A lone tryptophan, set in a strand between an aspartate and a methionine, marks the binding site on the target, a peptidase M23 domain-containing protein from Halomonas.

Target sequence: MLIQAREGMPVKAVHAGRVVFADWMRGFGNLLILDHGDQVMTLHAHLQQFHVEVGQAVSGGDTIGTVGTSGGHESSALYFEVRRNGDPIDPQAWIARR

Starting design, an 80-residue helical minibinder: QLSLEEIAERLSGRPEDYGEAFVDAFLYSNIPLSDFSRLARAARRGDAREFYELFSEIVERSRDPRLERVFRSLARRAEQ

In silico complex, binder last:
Amino acid sequence: MLIQAREGMPVKAVHAGRVVFADWMRGFGNLLILDHGDQVMTLHAHLQQFHVEVGQAVSGGDTIGTVGTSGGHESSALYFEVRRNGDPIDPQAWIARR
Amino acid sequence: QLSLEEIAERLSGRPEDYGEAFVDAFLYSNIPLSDFSRLARAARRGDAREFYELFSEIVERSRDPRLERVFRSLARRAEQ
């Protein structure tokens, strides 16, 4: 899911979790993955910067990084995904369950 | 059926597919392991032979059908 936002805007954790990946990855740019327990993870791609590191615990609302460009487009966006058991799920369904 | 060498050669022209395959495999395993660190580095470099060889070793050792599915999907993309 692409979320339109200005480059440099803060990206916040939608739920408490732990950082399990924070590095550049081909096809994703700067990629940040949070483990939220219950086999749920969130992916944040095309970031400009990371504000956290692998192993760090975060709370909901914590700034974890900043929005970057998505593949060199004129406008920036956050790529956001929710995965359950490794499979993509609708982010709205997961958020509404809370 | 394509050989390992033929698959690796075709994948050398599709480097973004390694990142997608790595992410899928990482999320299915739900644990960073030393094998995934080497696989991640190969994916970042776009080194098709190293990536494919490491991934096939991980799939074989794990015997995880989800990882095998990711690996087969990567090979299928190479045939396109």

Every structure here, and every rise or fall in binding, is computed rather than measured. Each variant is compared with the parent, the best design so far. Substitutions are always in the binder, and target residues are labelled as such.

## Variant 1

Do A43->L, R45->I and G46->Q weaken predicted binding?

Result: Yes, greatly, and no reliable pose emerges. In the parent, A43 rests on target M25 and makes a backbone hydrogen bond with target R26, which the other two residues only graze. Leucine may crowd this spot, or the loop may need glycine's flexibility.

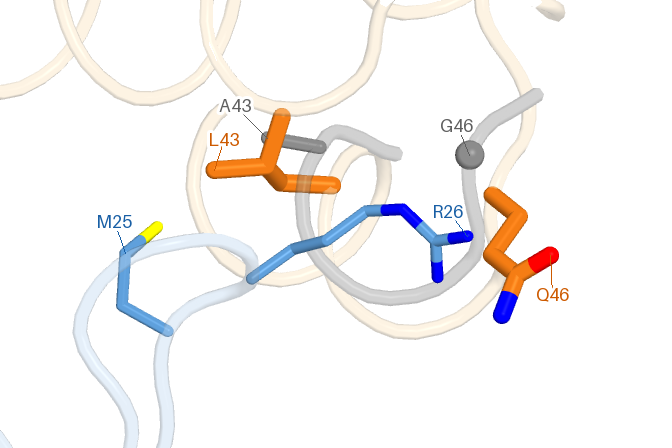
A43->L and G46->Q near target M25 and R26, with old side chains gray, new ones orange and target residues blue. Each close-up shows one of several predicted models, with close polar atoms joined by dashes; the text follows the consensus of the predictions, so the two can differ.

## Variant 2

Which direction does predicted binding move with P15->I and D24->E?

Result: Downward, with an uncertain pose. In the parent's second helix, P15 lies against target R26 and D24 forms a salt bridge with target R83. Glutamate keeps the charge but lengthens the reach, while isoleucine gives up proline's rigidity. Either could matter.

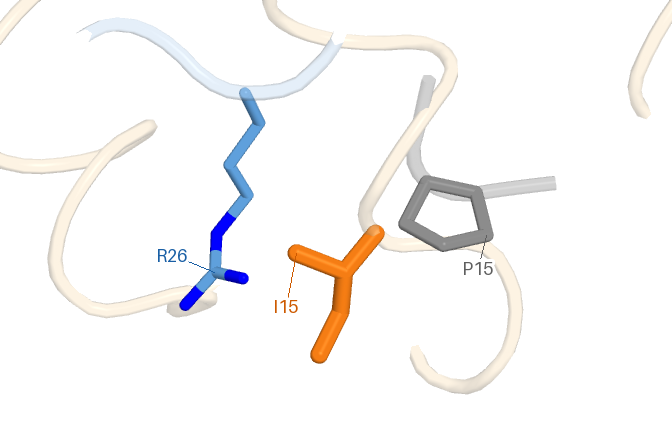
P15->I beside target R26.

## Variant 3

Consider Y18->I and R44->K. Do they raise, lower or preserve predicted binding?

Result: They raise it, and this variant becomes the parent. In the third helix, lysine keeps arginine's salt bridge to target D23, packing on target W24 and M25, and backbone hydrogen bond with target R26. Position 18 has no stable target contact either way. E20 leaves target F28 and A43 loses its hydrogen bond, so the contacts do not explain the gain.

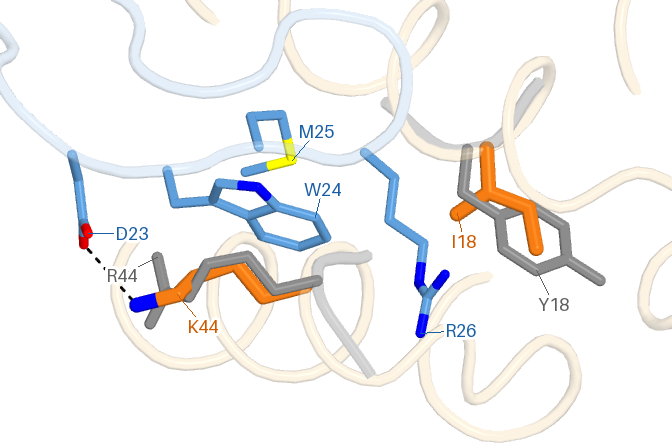
R44->K and Y18->I, with target D23, W24, M25 and R26.

## Variant 4

Is the binder predicted to be weaker with F26->Y and A40->I?

Result: Yes, weaker. F26 covers target V20, F21 and I33. Tyrosine hydrogen-bonds to the backbone of target V20 but keeps only the packing on target I33, which suggests a hydroxyl suits this nonpolar patch poorly. Position 40 just brushes target M25 before and after.

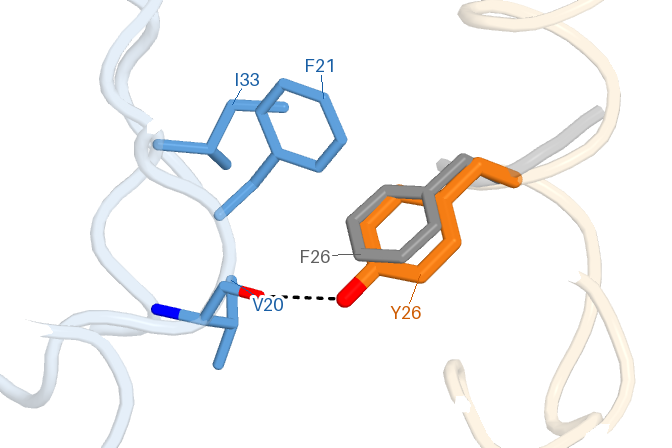
F26->Y with target V20, F21 and I33.

## Variant 5

Which way do E16->A, G19->L and A78->L move predicted binding?

Result: Sharply downward, without a dependable pose. E16 lies against target G27, and A78 has no lasting target contact. G19 skims target M25, R26 and F28, where a leucine may not fit.

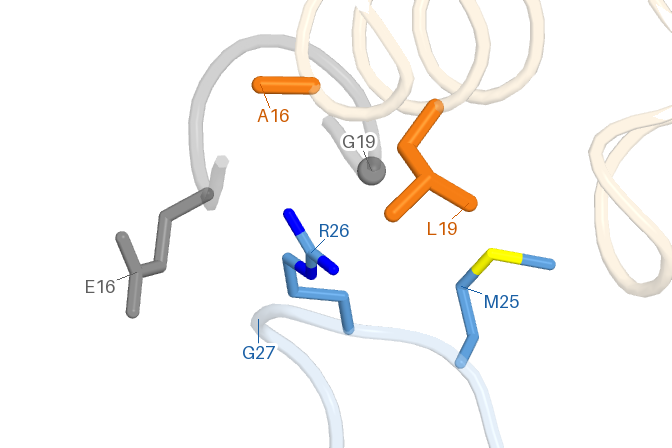
G19->L and E16->A near target M25, R26 and G27.

## Variant 6

Consider P15->A and D24->Y. Does predicted binding rise, fall or hold?

Result: It falls. Alanine sits more snugly against target R26 than proline does, but uncharged tyrosine gives up the salt bridge to target R83. Binder Y28 also slips off target N85. The missing charge pair is a plausible cause.

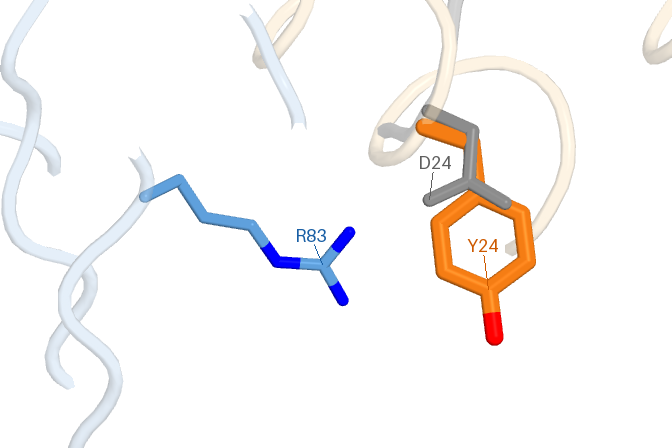
D24->Y beside target R83.

## Variant 7

Do L27->N, Y28->R and A40->I weaken predicted binding?

Result: Yes, severely, and the binder cannot be placed with confidence. L27 nestles among target I33, M41, L43 and R83, a largely nonpolar setting that probably disfavors asparagine. Y28 rests on target N85 and G86 and hydrogen-bonds to target D87, so neighboring contacts are disturbed together.

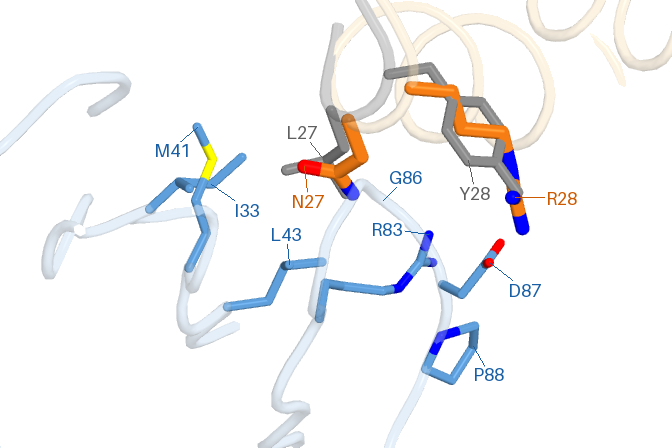
L27->N and Y28->R laid onto the parent's pose, near target I33, M41, L43, R83 and D87.

## Variant 8

Where does predicted binding go with F22->L, F26->M and R69->Y?

Result: Far downward, with no trustworthy pose. F22 packs against target F21 and M25, beside the patch covered by F26. Leucine and methionine stay hydrophobic but may be poor replacements for flat rings. R69, which grazes target D87, loses its charge too.

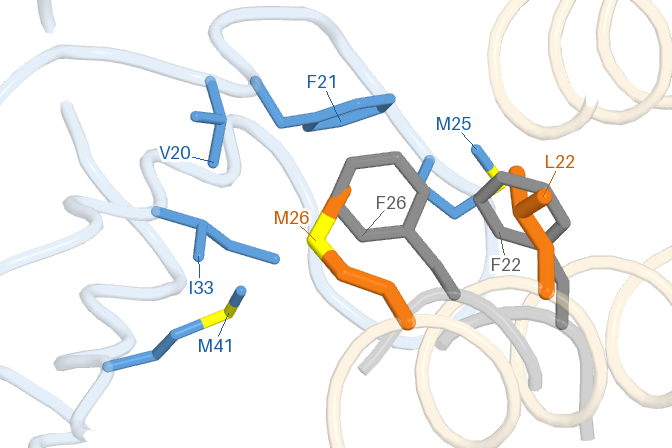
F26->M and F22->L with target V20, F21, M25 and I33.

## Variant 9

Consider E16->A and N30->A. Do they raise, lower or preserve predicted binding?

Result: They raise it, and both are carried forward. A16 only brushes target R26 and G27, whereas glutamate packs on the latter. Loop position 30 makes no stable contact. The interface offers no clear explanation, but the gain points to G19->L or A78->L as the trouble in variant 5.

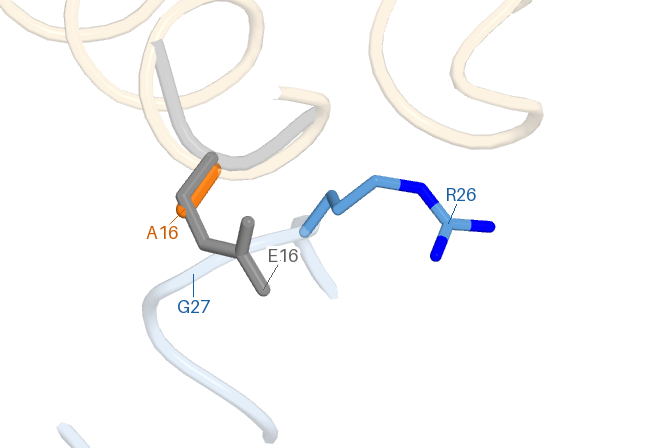
E16->A near target R26 and G27.

## Variant 10

Is the binder predicted to be weaker with Y28->R and S37->Q?

Result: Yes, weaker. Arginine leaves target N85, forms a salt bridge with target D87 and hydrogen-bonds to the backbone of target G86. It also approaches target R83, where repulsion between positive charges may outweigh those gains. Position 37 has no lasting target contact.

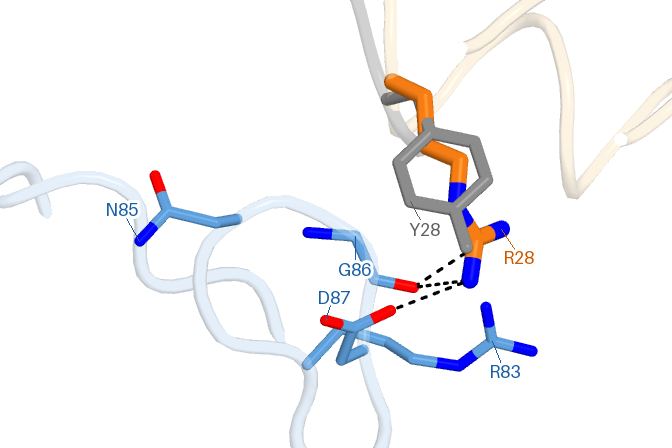
Y28->R with target R83, N85, G86 and D87.

## Variant 11

Which direction does predicted binding move with L27->N and A40->I?

Result: Steeply downward, with no reliable pose, even though Y28 is intact. Variant 4 holds its pose with A40->I, so the likelier cause is trading leucine's packing on target I33, M41 and R83 for a polar amide.

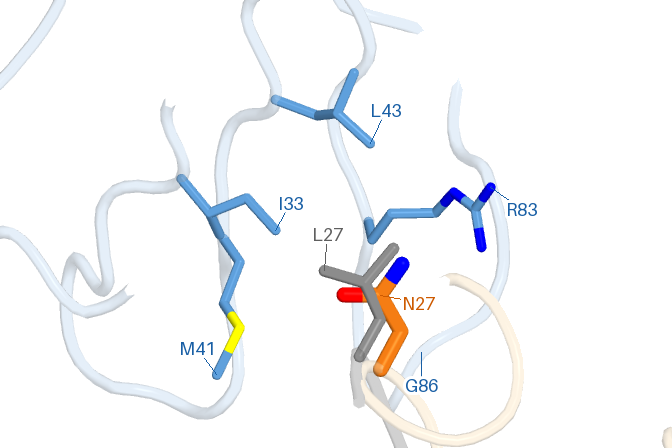
L27->N laid onto the parent's pose, near target I33, M41, L43 and R83.

## Variant 12

Consider G13->E, Y28->R and A75->L. Does predicted binding rise, fall or hold?

Result: It rises, giving a new parent. R28 packs on target G86 and replaces tyrosine's hydrogen bond to target D87 with a salt bridge, this time without crowding target R83. That may explain the contrast with variant 10. E13 and L75 make no stable target contact but could stabilize their helices, so arginine cannot take sole credit.

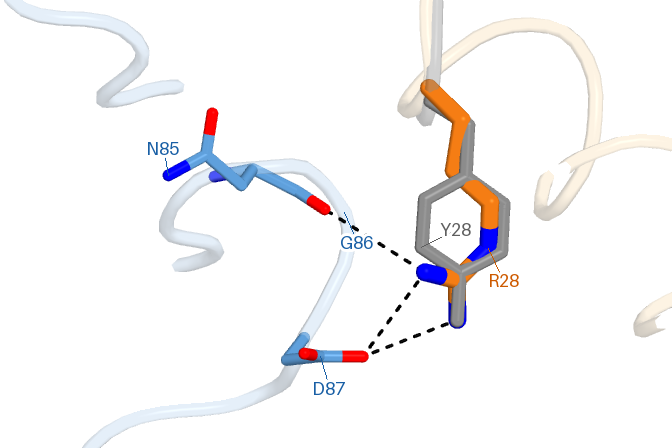
Y28->R with target N85, G86 and D87.

## Variant 13

Do F22->I, V23->I and R69->A weaken predicted binding?

Result: Yes, greatly. I23 adds target L31 and L43 to valine's contact with target F28, and the third helix gains contacts. However, I22 loses target F21, binder F26 loses target F21 and I33, and A69 drops the parent's salt bridge to target D87. The new packing apparently cannot compensate.

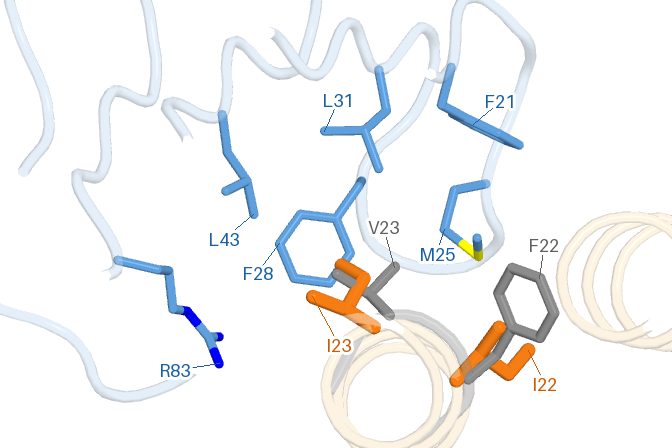
V23->I and F22->I with target F21, M25, F28, L31 and L43.

## Variant 14

Which way do D24->S and A43->M move predicted binding?

Result: Far downward, and the pose is uncertain. Serine cannot form a salt bridge with target R83, and methionine adds bulk where alanine meets target M25. Both echo earlier losses, and their effects cannot be separated.

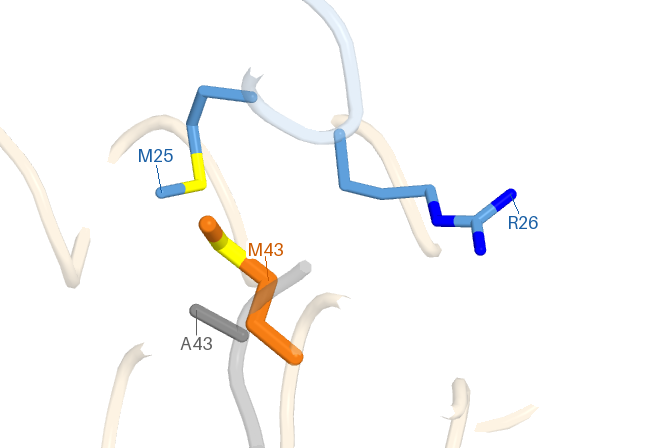
A43->M laid onto the parent's pose, near target M25 and R26.

## Variant 15

Consider A16->L and E20->T. Do they raise, lower or preserve predicted binding?

Result: They lower it greatly. L16 loses alanine's light touch on target R26 and G27, and threonine hardly reaches target F28, where glutamate's longer chain packs. Binder R69 also loses its salt bridge to target D87, hinting at a wider shift.

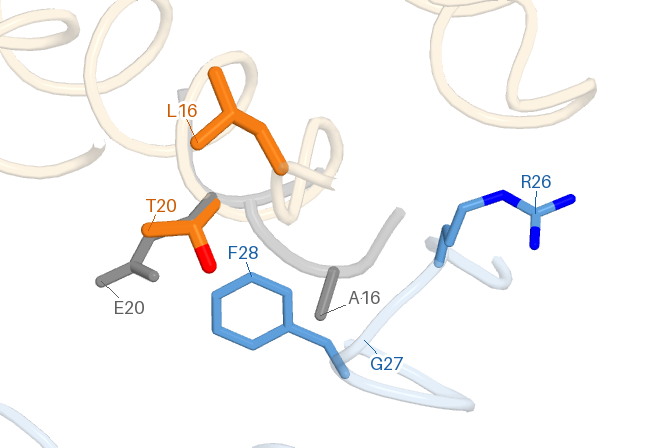
E20->T and A16->L near target R26, G27 and F28.

## Variant 16

Is the binder predicted to be weaker with A16->M and D24->E?

Result: Yes, weaker. Methionine gains packing on target G27 and glutamate keeps the salt bridge to target R83, so the contacts leave the decline unexplained. Longer, more flexible side chains may cost more to hold in place.

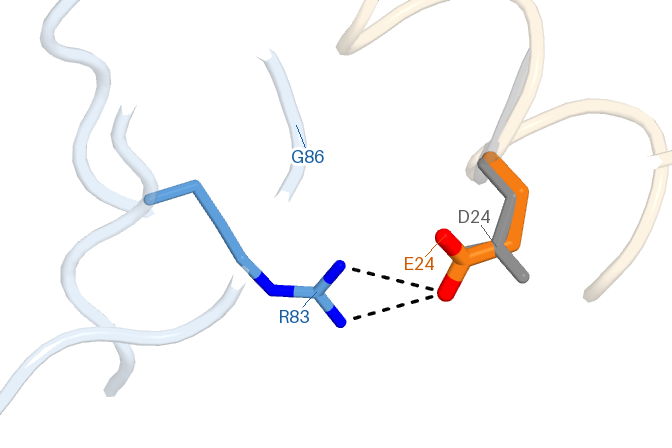
D24->E with target R83 and G86.

## Variant 17

Where does predicted binding go with P15->Y, V23->Y and L27->H?

Result: Sharply downward, without a dependable pose. Tyrosines replace compact residues against target R26 and F28, and a polar ring replaces the leucine among target I33, M41 and L43. Crowding and polarity could both contribute.

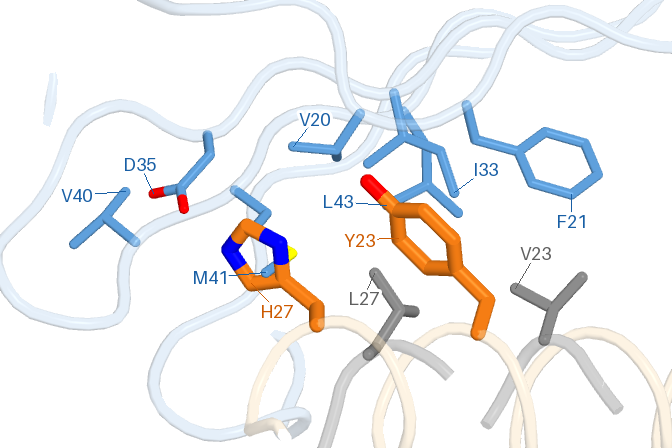
L27->H and V23->Y laid onto the parent's pose, near target F21, I33, M41 and L43.

## Variant 18

Consider A43->E and K44->R. Does predicted binding rise, fall or hold?

Result: It falls steeply. E43 leaves target M25 for target W24 and R26, forming a salt bridge with the latter. Of lysine's contacts, R44 keeps only the salt bridge to target D23, and binder F22 and F26 both lose target F21. Arginine makes all of lysine's contacts in the starting design, so glutamate may be what displaces the binder.

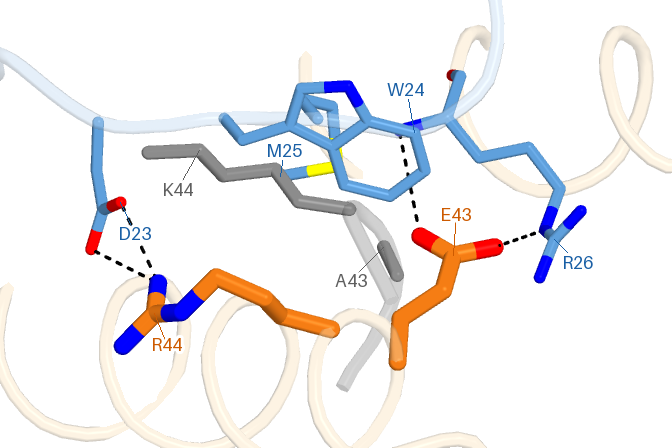
K44->R and A43->E, with the parent laid onto the new pose, near target D23, W24, M25 and R26.

## Variant 19

Do P15->R, S29->R and R69->M weaken predicted binding?

Result: Yes, by a wide margin. R15 still packs on target R26 but brings a like charge beside it, and M69 loses the salt bridge to target D87. Position 29 trades a glancing contact with target M41 for others with target Q39 and N85. Binder F22 and F26 again lose target F21, suggesting that the charge changes unsettle the packing.

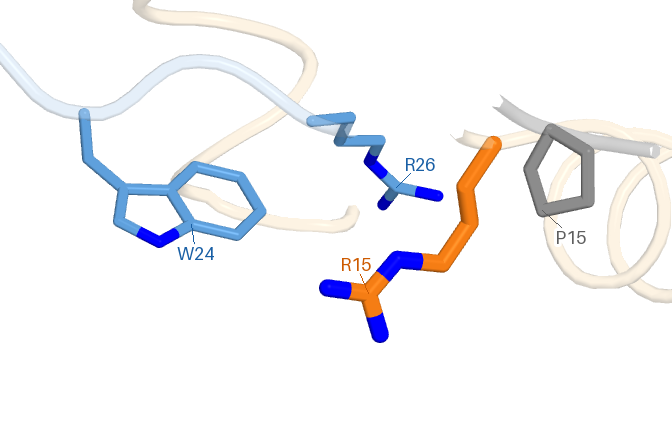
P15->R near target W24 and R26.

## What the target wants

The best design is variant 12, which carries G13->E, E16->A, Y18->I, Y28->R, N30->A, R44->K and A75->L. Its modelled interface is confident, and its predicted binding is far better than the starting design's.

Final sequence: QLSLEEIAERLSERPADIGEAFVDAFLRSAIPLSDFSRLARAAKRGDAREFYELFSEIVERSRDPRLERVFRSLLRRAEQ

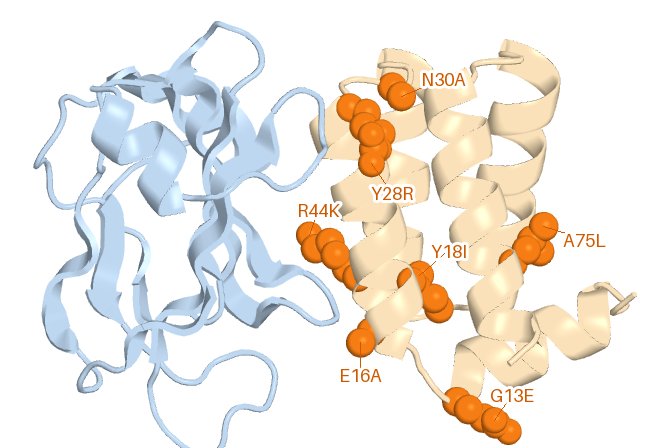
The final complex, with the target pale blue, the binder pale orange and side chains that differ from the start as orange spheres.

The predictions favor a nonpolar center on the binder's second helix: phenylalanines at 22 and 26 over target V20, F21, M25 and I33, valine at 23 against target F28, and leucine at 27 among target I33, M41 and L43. Around it they favor complementary charges: D24 for target R83, K44 for target D23, and R28 and R69 for target D87. The long chains of K44 and E20 also pack, on target W24 and F28 respectively.

Near target M25 to G27, they favor compact binder residues: P15, A16, G19 and A43. They disfavor bulk there, polar groups at 26 and 27, and positive charge close to target R26 or R83. Because every substitution comes with others, these preferences remain inferences.